Interviewer: The target is a bacterial seryl-tRNA synthetase-like protein: MENNDRMKWEIVEHLGTISESKNHWTREVNIVSWNGREPKLDIRSWDPTHERMDRGSGTFTNEEAKTLSRILNEYYGGANK

The starting antibody Fv, numbered sequentially along each chain, is: VH: QVQLVQSGAEVKKPGSSVKVSCKASGGTIYKKAISWVRQAPGQGLEWMGWILPVKDLANYAQKFQGRVIITADESSNTAYMELNSLKSEDTAVYYCAKAKEVTYTGGTPRVSLIFDIWGQGTMVTVSS VL: DIVLTQTPLSLPVSLGDQASISCRSSQSVVGSNGITQLHWYLQKPGQSPKLLIYKLSRRASGVPDRFSGSGSGTDFTLKISRVEAEDLGVYFCSQDTKGGTATFGAGTKLELK

Structure prediction before any mutation:
Amino acid sequence: MENNDRMKWEIVEHLGTISESKNHWTREVNIVSWNGREPKLDIRSWDPTHERMDRGSGTFTNEEAKTLSRILNEYYGGANK
Amino acid sequence: QVQLVQSGAEVKKPGSSVKVSCKASGGTIYKKAISWVRQAPGQGLEWMGWILPVKDLANYAQKFQGRVIITADESSNTAYMELNSLKSEDTAVYYCAKAKEVTYTGGTPRVSLIFDIWGQGTMVTVSS
Amino acid sequence: DIVLTQTPLSLPVSLGDQASISCRSSQSVVGSNGITQLHWYLQKPGQSPKLLIYKLSRRASGVPDRFSGSGSGTDFTLKISRVEAEDLGVYFCSQDTKGGTATFGAGTKLELK
Repeated sequence: MENNDRMKWEIVEHLGTISESKNHWTREVNIVSWNGREPKLDIRSWDPTHERMDRGSGTFTNEEAKTLSRILNEYYGGANK
Repeated sequence: QVQLVQSGAEVKKPGSSVKVSCKASGGTIYKKAISWVRQAPGQGLEWMGWILPVKDLANYAQKFQGRVIITADESSNTAYMELNSLKSEDTAVYYCAKAKEVTYTGGTPRVSLIFDIWGQGTMVTVSS
Repeated sequence: DIVLTQTPLSLPVSLGDQASISCRSSQSVVGSNGITQLHWYLQKPGQSPKLLIYKLSRRASGVPDRFSGSGSGTDFTLKISRVEAEDLGVYFCSQDTKGGTATFGAGTKLELK
């Protein structure tokens, strides 16, 4: 019997990884559909098995911000979109 | 900046087995999908299967089901492909290659078969 | 299985020429998410394949902008605006539209006249 408090998600595209922690969680840039809704850009950390995630906090180191800038420009810039 | 380095060439007799290694450096294979792709002399490319170590999951092309075993050893950061019951038509260069992305629906992986990093290839010759 | 048919099998060129390589699929290569799963690789003599273009038109990292991919329906084209010596080799198209399998075209050899 399915528990109605479980959120459903689909990572439609993986755009890149911003950083990785010592316990192998990755902070990722993805296009995600939540509960079947229109897919949108999503930035948060995921455990190695992608069964768990954090709340998507908004603080970044300078190196993370540079990496995020490259990921976004690659996806949205130029001929790609 | 992951690099994949494969074991050396092998000459095998029909009916025997071969096990090719693929050692990664510059990053772990734990969360990556590693595929094996072969190329017979003068021929095109043929996908054989992949492994995703973090999920302890392997998937094989139907043609090779029952003859190929793909494994990984996280401690040595190495993937392996074993092909059994070798025949002359198995003579080929065998490549390991990293999938560009793995995505997820819930916790269920979808492995892209787009290969952005390739090993150097391992020639396996099967002759009597 | 989705069959990819490449033409021509051999394409003789002079350095500086524009080159076009065709790949035709036996059925749609658009995935359930609406993304065209058609990719291009170059295999230089004695080397492993190298990813050039993925998902129809996206250039892989480090690939010069003289390479472009395009297409619609089941007809796809890789273009090289000005061929350089390091572009010589065999070009393969590939697809991974259905999860769990990939197929490749037979290749197009780009070679000097």

Where does it sit?

Designer: Heavy CDR-H3 runs along the target's strand from Trp9 to His14. The other heavy loops reach target Glu20, His24 and the loop from Pro48 to Glu51, while the light chain meets target Val12 and Glu13. All structures and binding effects here are model predictions, not experimental findings.

Interviewer: What does heavy G106Q do? That glycine hydrogen-bonds to target Trp9 through its backbone.

Designer: Predicted affinity rises, and this becomes the parent sequence. Glutamine keeps the backbone pairing, packs against target Lys8 and Trp9, and adds hydrogen bonds to Met7 and Trp9. Its long polar side chain probably uses surface that glycine leaves empty.

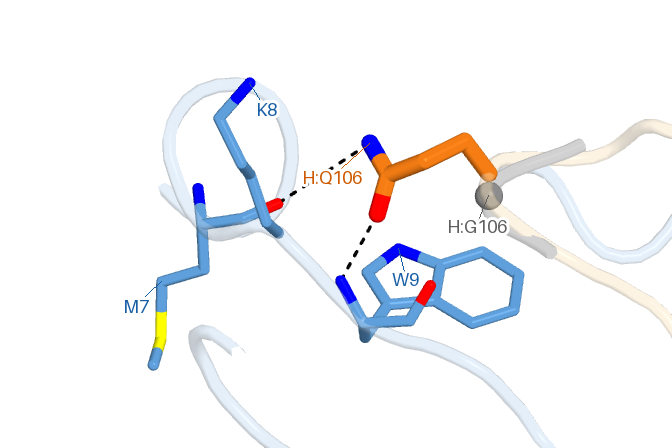
Heavy G106Q beside target Met7, Lys8 and Trp9, with the old side chain gray, the new one orange and the target blue. Here and below, any dashes link polar atoms that lie close in one sampled model; the discussion ignores those that don't recur across predictions.

Interviewer: And heavy K55P with heavy R110G? Lys55 contacts target Thr49 and forms a salt bridge with Glu51; Arg110 hydrogen-bonds to the backbone of target Val12.

Designer: Computed binding goes down sharply, and no reliable pose emerges. Both replacements remove a positive, hydrogen-bonding side chain and may disturb loop shape, so either could be responsible.

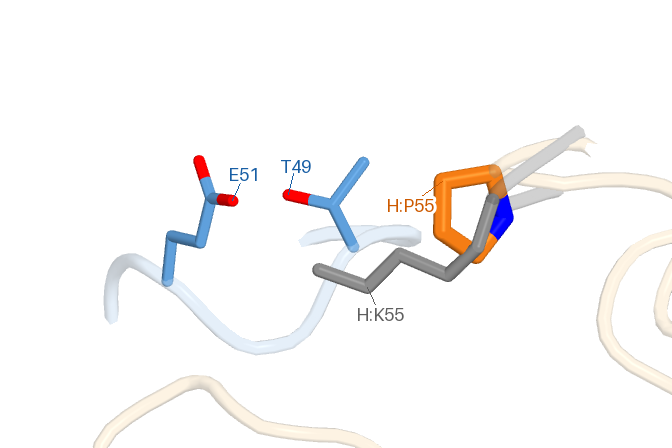
Heavy K55P, laid onto the parent's pose, near target Thr49 and Glu51.

Interviewer: What about heavy E101V, Y104K and G107I? Glu101 hydrogen-bonds to target His14, Tyr104 lies against Trp9 and His50 and pairs with Ile11's backbone, and Gly107 grazes Trp9 and the Thr49 loop.

Designer: Predicted affinity falls steeply, with no trustworthy placement. Losing a hydrogen bond, losing an aromatic ring and crowding the glycine's position are all plausible causes.

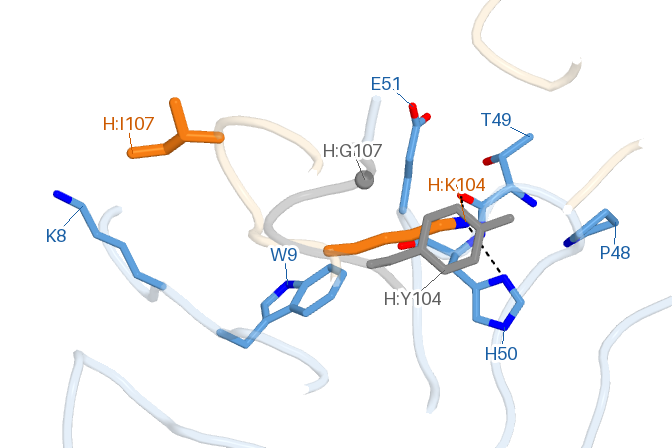
Heavy Y104K and G107I near target Trp9, Thr49, His50 and Glu51.

Interviewer: Heavy Tyr30 only brushes target Pro48. How does Y30L fare?

Designer: Computed binding is essentially unchanged, so the parent stays. Leucine makes no lasting contact, suggesting the ring contributes little in this design.

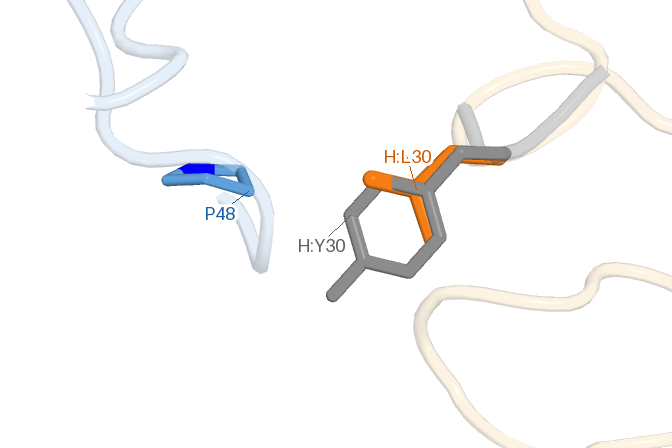
Heavy Y30L near target Pro48.

Interviewer: Take heavy V54A, T103V and Y104H. Val54 rests on target Pro48 and Thr49, Thr103 on Ile11, Glu13 and His14, and Tyr104 on Trp9 and His50.

Designer: Predicted affinity holds about level, and none is kept. Ala54 and Val103 touch less, while His104 retains the ring packing without the backbone bond to target Ile11. Heavy Thr28 and Tyr30 gain packing around target His24, perhaps offsetting these and other losses.

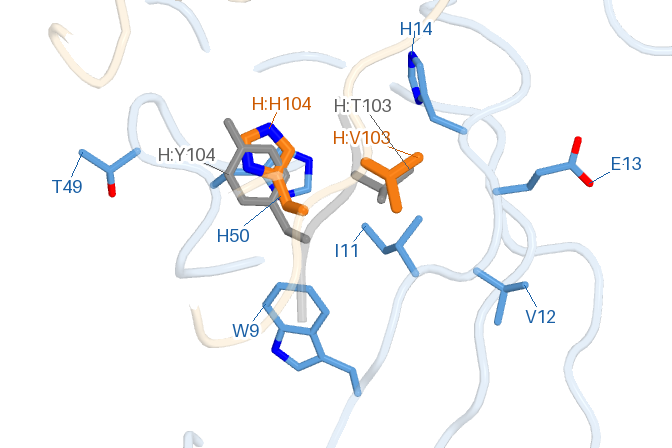
Heavy Y104H and T103V near target Trp9, Ile11, Glu13 and His50.

Interviewer: Neither light Gly31 nor light Gln37 touches the target consistently. What happens with G31D and Q37R?

Designer: The pair is predicted to strengthen binding and joins the parent sequence. Neither new residue makes steady contact, but light Asn33 gains a hydrogen bond to target Glu10. They may reposition CDR-L1, though the contacts don't establish that.

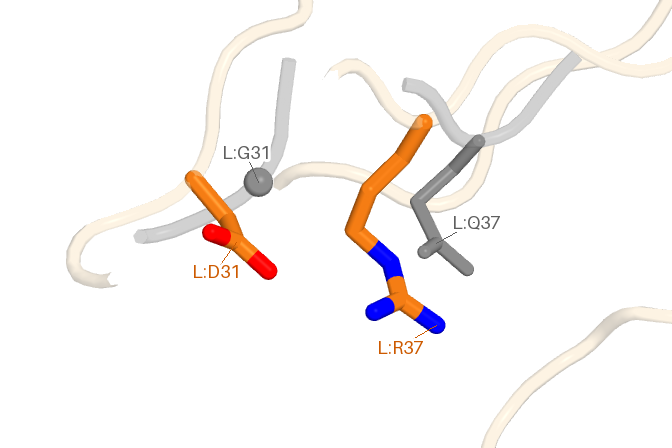
Light G31D and Q37R, with no target residue close enough to draw.

Interviewer: How about heavy T103K with light Y54L? Thr103 now sits against target Ile11 and Glu13; framework Tyr54 has no regular partner.

Designer: Computed binding goes down. Lys103 adds packing on target Val12 but forms no salt bridge with Glu13, and Leu54 stays out of contact. Burying a charge could be costly, as could losing the tyrosine.

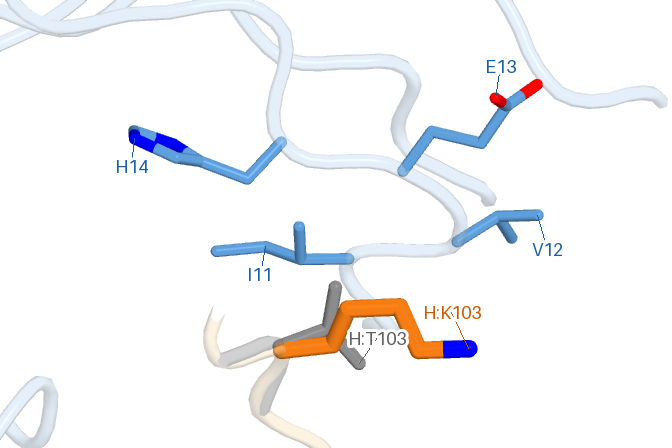
Heavy T103K beside target Ile11, Val12, Glu13 and His14.

Interviewer: And heavy A58T, at a CDR-H2 position that makes no steady contact?

Designer: Predicted affinity hardly moves, and the parent stands. Threonine doesn't engage the target either, which presumably explains it.

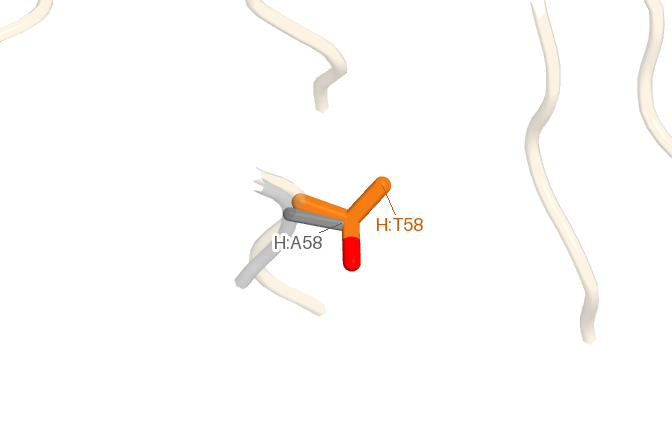
Heavy A58T, with no target residue within drawing range.

Interviewer: Consider heavy K31R with heavy Y104F. Lys31 salt-bridges target Glu20, hydrogen-bonds to His24's backbone and touches Pro48. Tyr104 still meets Trp9, Ile11 and His50.

Designer: These are predicted to weaken binding, and the pose shifts. Arg31 hydrogen-bonds to target Pro48's backbone instead, and Phe104 keeps only His50. Heavy Val54 loses its packing and heavy Lys55 its bond to target Thr49. New contacts along the strand apparently don't compensate, so even conservative replacements can unsettle the fit.

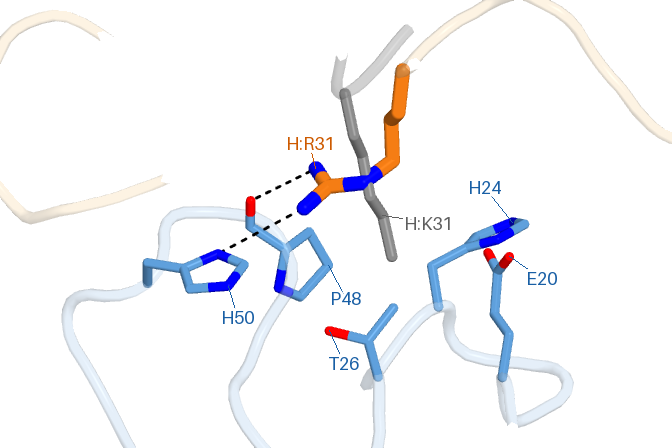
Heavy K31R near target Glu20, His24, Thr26 and Pro48.

Interviewer: What if heavy K31H replaces that same lysine, alongside light R58N? Arg58 salt-bridges target Glu13 and touches Asn80.

Designer: Predicted affinity falls. His31 hydrogen-bonds to target Glu20 and packs against His24, Thr26 and Pro48, whereas Asn58 loses contact. Giving up salt bridges on both chains may be the cost, but this design can't separate them.

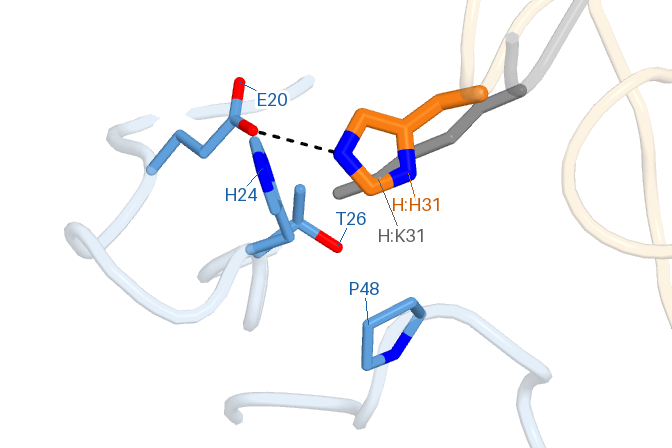
Heavy K31H among target Glu20, His24, Thr26 and Pro48.

Interviewer: Heavy Val102 just skims target His14. What does V102I do?

Designer: Computed binding stays about the same, and it isn't adopted. Isoleucine makes the same glancing contact, so its extra carbon seems to find nothing to fill.

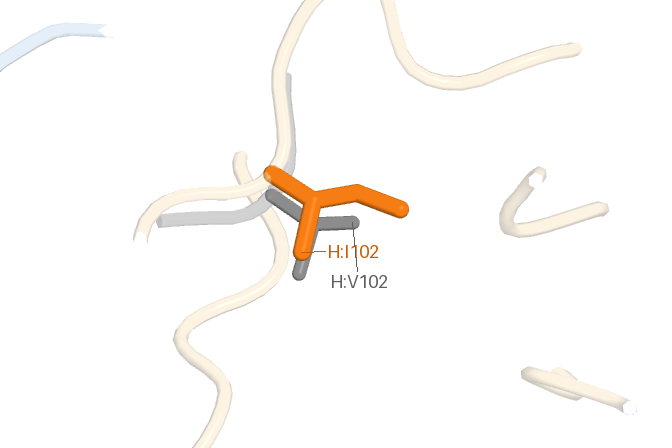
Heavy V102I, with no target residue near enough to show.

Interviewer: Now heavy K31H with heavy S112R and light D96N. Lys31 holds target Glu20, His24 and Pro48; the other two lack stable contacts.

Designer: Computed binding goes up, and all three enter the parent sequence. His31 hydrogen-bonds to target Glu20 and packs on Thr26 and Pro48. Arg112 grazes target Val12, and Asn96 makes no steady contact. Heavy Thr28 and Tyr30 gain packing, and light Tyr54 hydrogen-bonds to target Glu74. No replacement can claim sole credit, but histidine is evidently compatible here, which casts suspicion on light R58N in the earlier pairing.

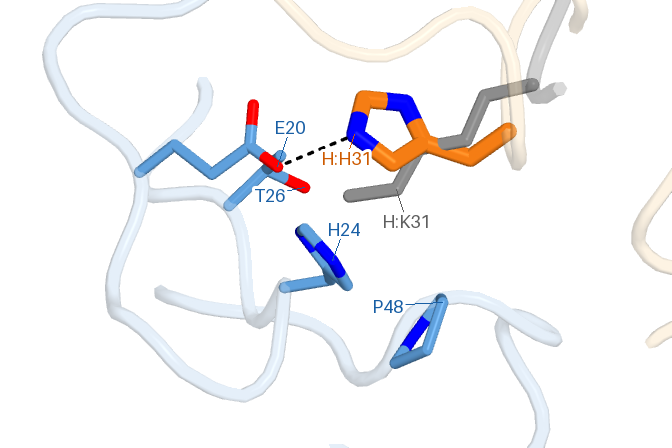
Heavy K31H facing target Glu20, His24, Thr26 and Pro48.

Interviewer: What of heavy K32H, light N33R and light R58K? Lys32 brushes target Glu20, Asn33 lies on Val12, and Arg58 salt-bridges Glu13 and rests on Tyr75.

Designer: Together they are predicted to weaken binding. Arg33 gains a salt bridge to target Glu10 and a hydrogen bond to Ser33, but His32 loses contact. Lys58 engages target Tyr75 and Asn80 and gives up Glu13. That loss may outweigh the gains, though some heavy-chain packing also disappears.

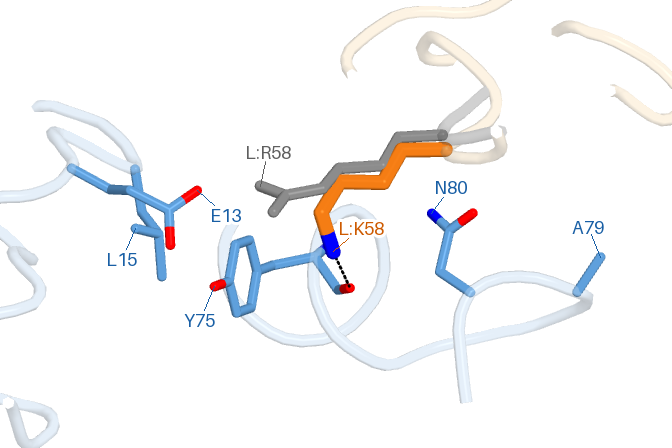
Light R58K near target Glu13, Leu15, Tyr75 and Asn80.

Interviewer: And heavy K55H alone? The lysine packs on target Thr49, hydrogen-bonds to its backbone and salt-bridges Glu51.

Designer: Predicted affinity falls. Histidine keeps only the packing, probably because it is too short and too weakly charged to make lysine's polar contacts.

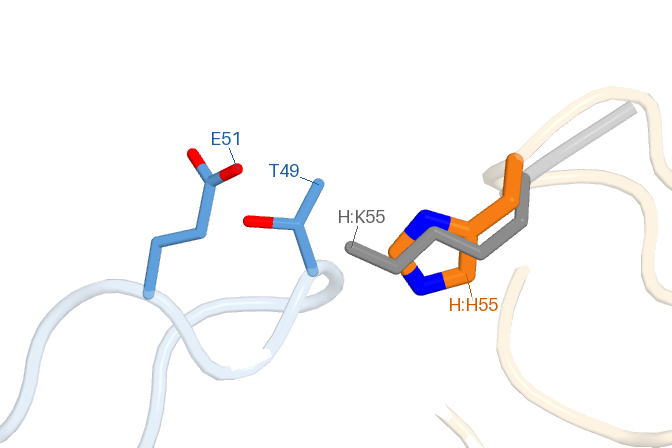
Heavy K55H beside target Thr49 and Glu51.

Interviewer: How do heavy Y104N and light R58N fare? Tyr104 contacts target Trp9, Ile11 and His50, and Arg58 contacts Glu13 and Tyr75.

Designer: Computed binding goes down heavily, leaving no dependable pose. Removing a ring and a salt bridge together likely loosens both chains' hold.

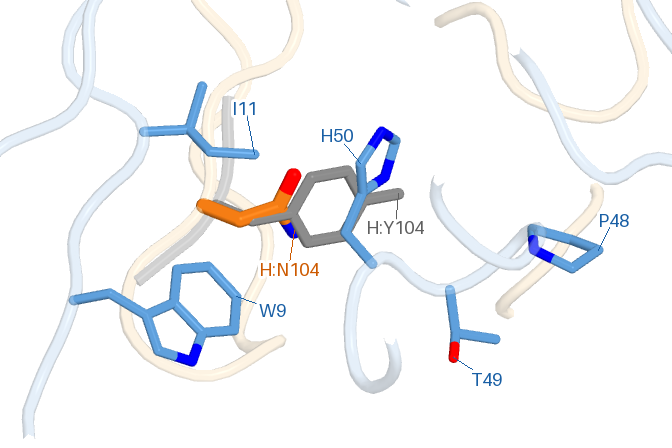
Heavy Y104N near target Trp9, Ile11 and His50.

Interviewer: Which design is best overall?

Designer: The one carrying heavy K31H, G106Q and S112R with light G31D, Q37R and D96N. Its predicted affinity is far above the start's, and its interface is modelled with confidence: VH: QVQLVQSGAEVKKPGSSVKVSCKASGGTIYHKAISWVRQAPGQGLEWMGWILPVKDLANYAQKFQGRVIITADESSNTAYMELNSLKSEDTAVYYCAKAKEVTYTQGTPRVRLIFDIWGQGTMVTVSS VL: DIVLTQTPLSLPVSLGDQASISCRSSQSVVDSNGITRLHWYLQKPGQSPKLLIYKLSRRASGVPDRFSGSGSGTDFTLKISRVEAEDLGVYFCSQNTKGGTATFGAGTKLELK

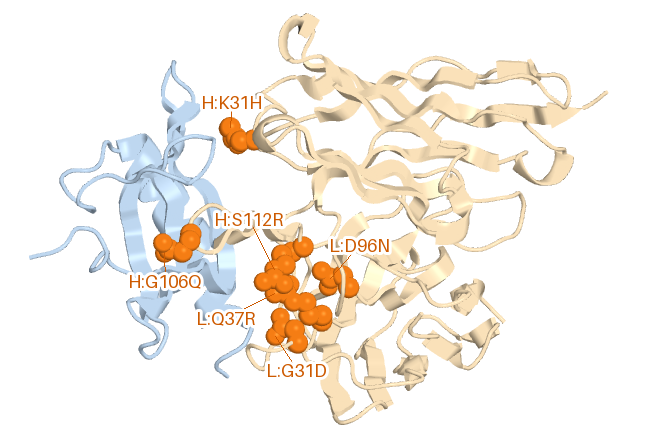
The final complex, target pale blue and binder pale orange, with side chains that differ from the start as orange spheres.

Interviewer: So what does this target want?

Designer: The predictions favor CDR-H3 backbone pairing with target Trp9 and Ile11, glutamine at heavy 106, and a ring at heavy 104 against target Trp9 and His50. Tyrosine serves there, and histidine appears tolerated.

They also favor positive side chains that reach the target's glutamates: heavy Lys55 for Glu51, light Lys55 and Arg58 for Glu13, and heavy Lys100 for Glu74. At heavy 31, lysine or histidine can engage target Glu20.

Avoid replacing heavy Lys55. Be wary of losing light Arg58 or the ring at heavy 104, although that evidence comes from combined replacements. Extra positive charge is no guarantee: the designs with heavy Lys103 or light Arg33 both lose predicted affinity.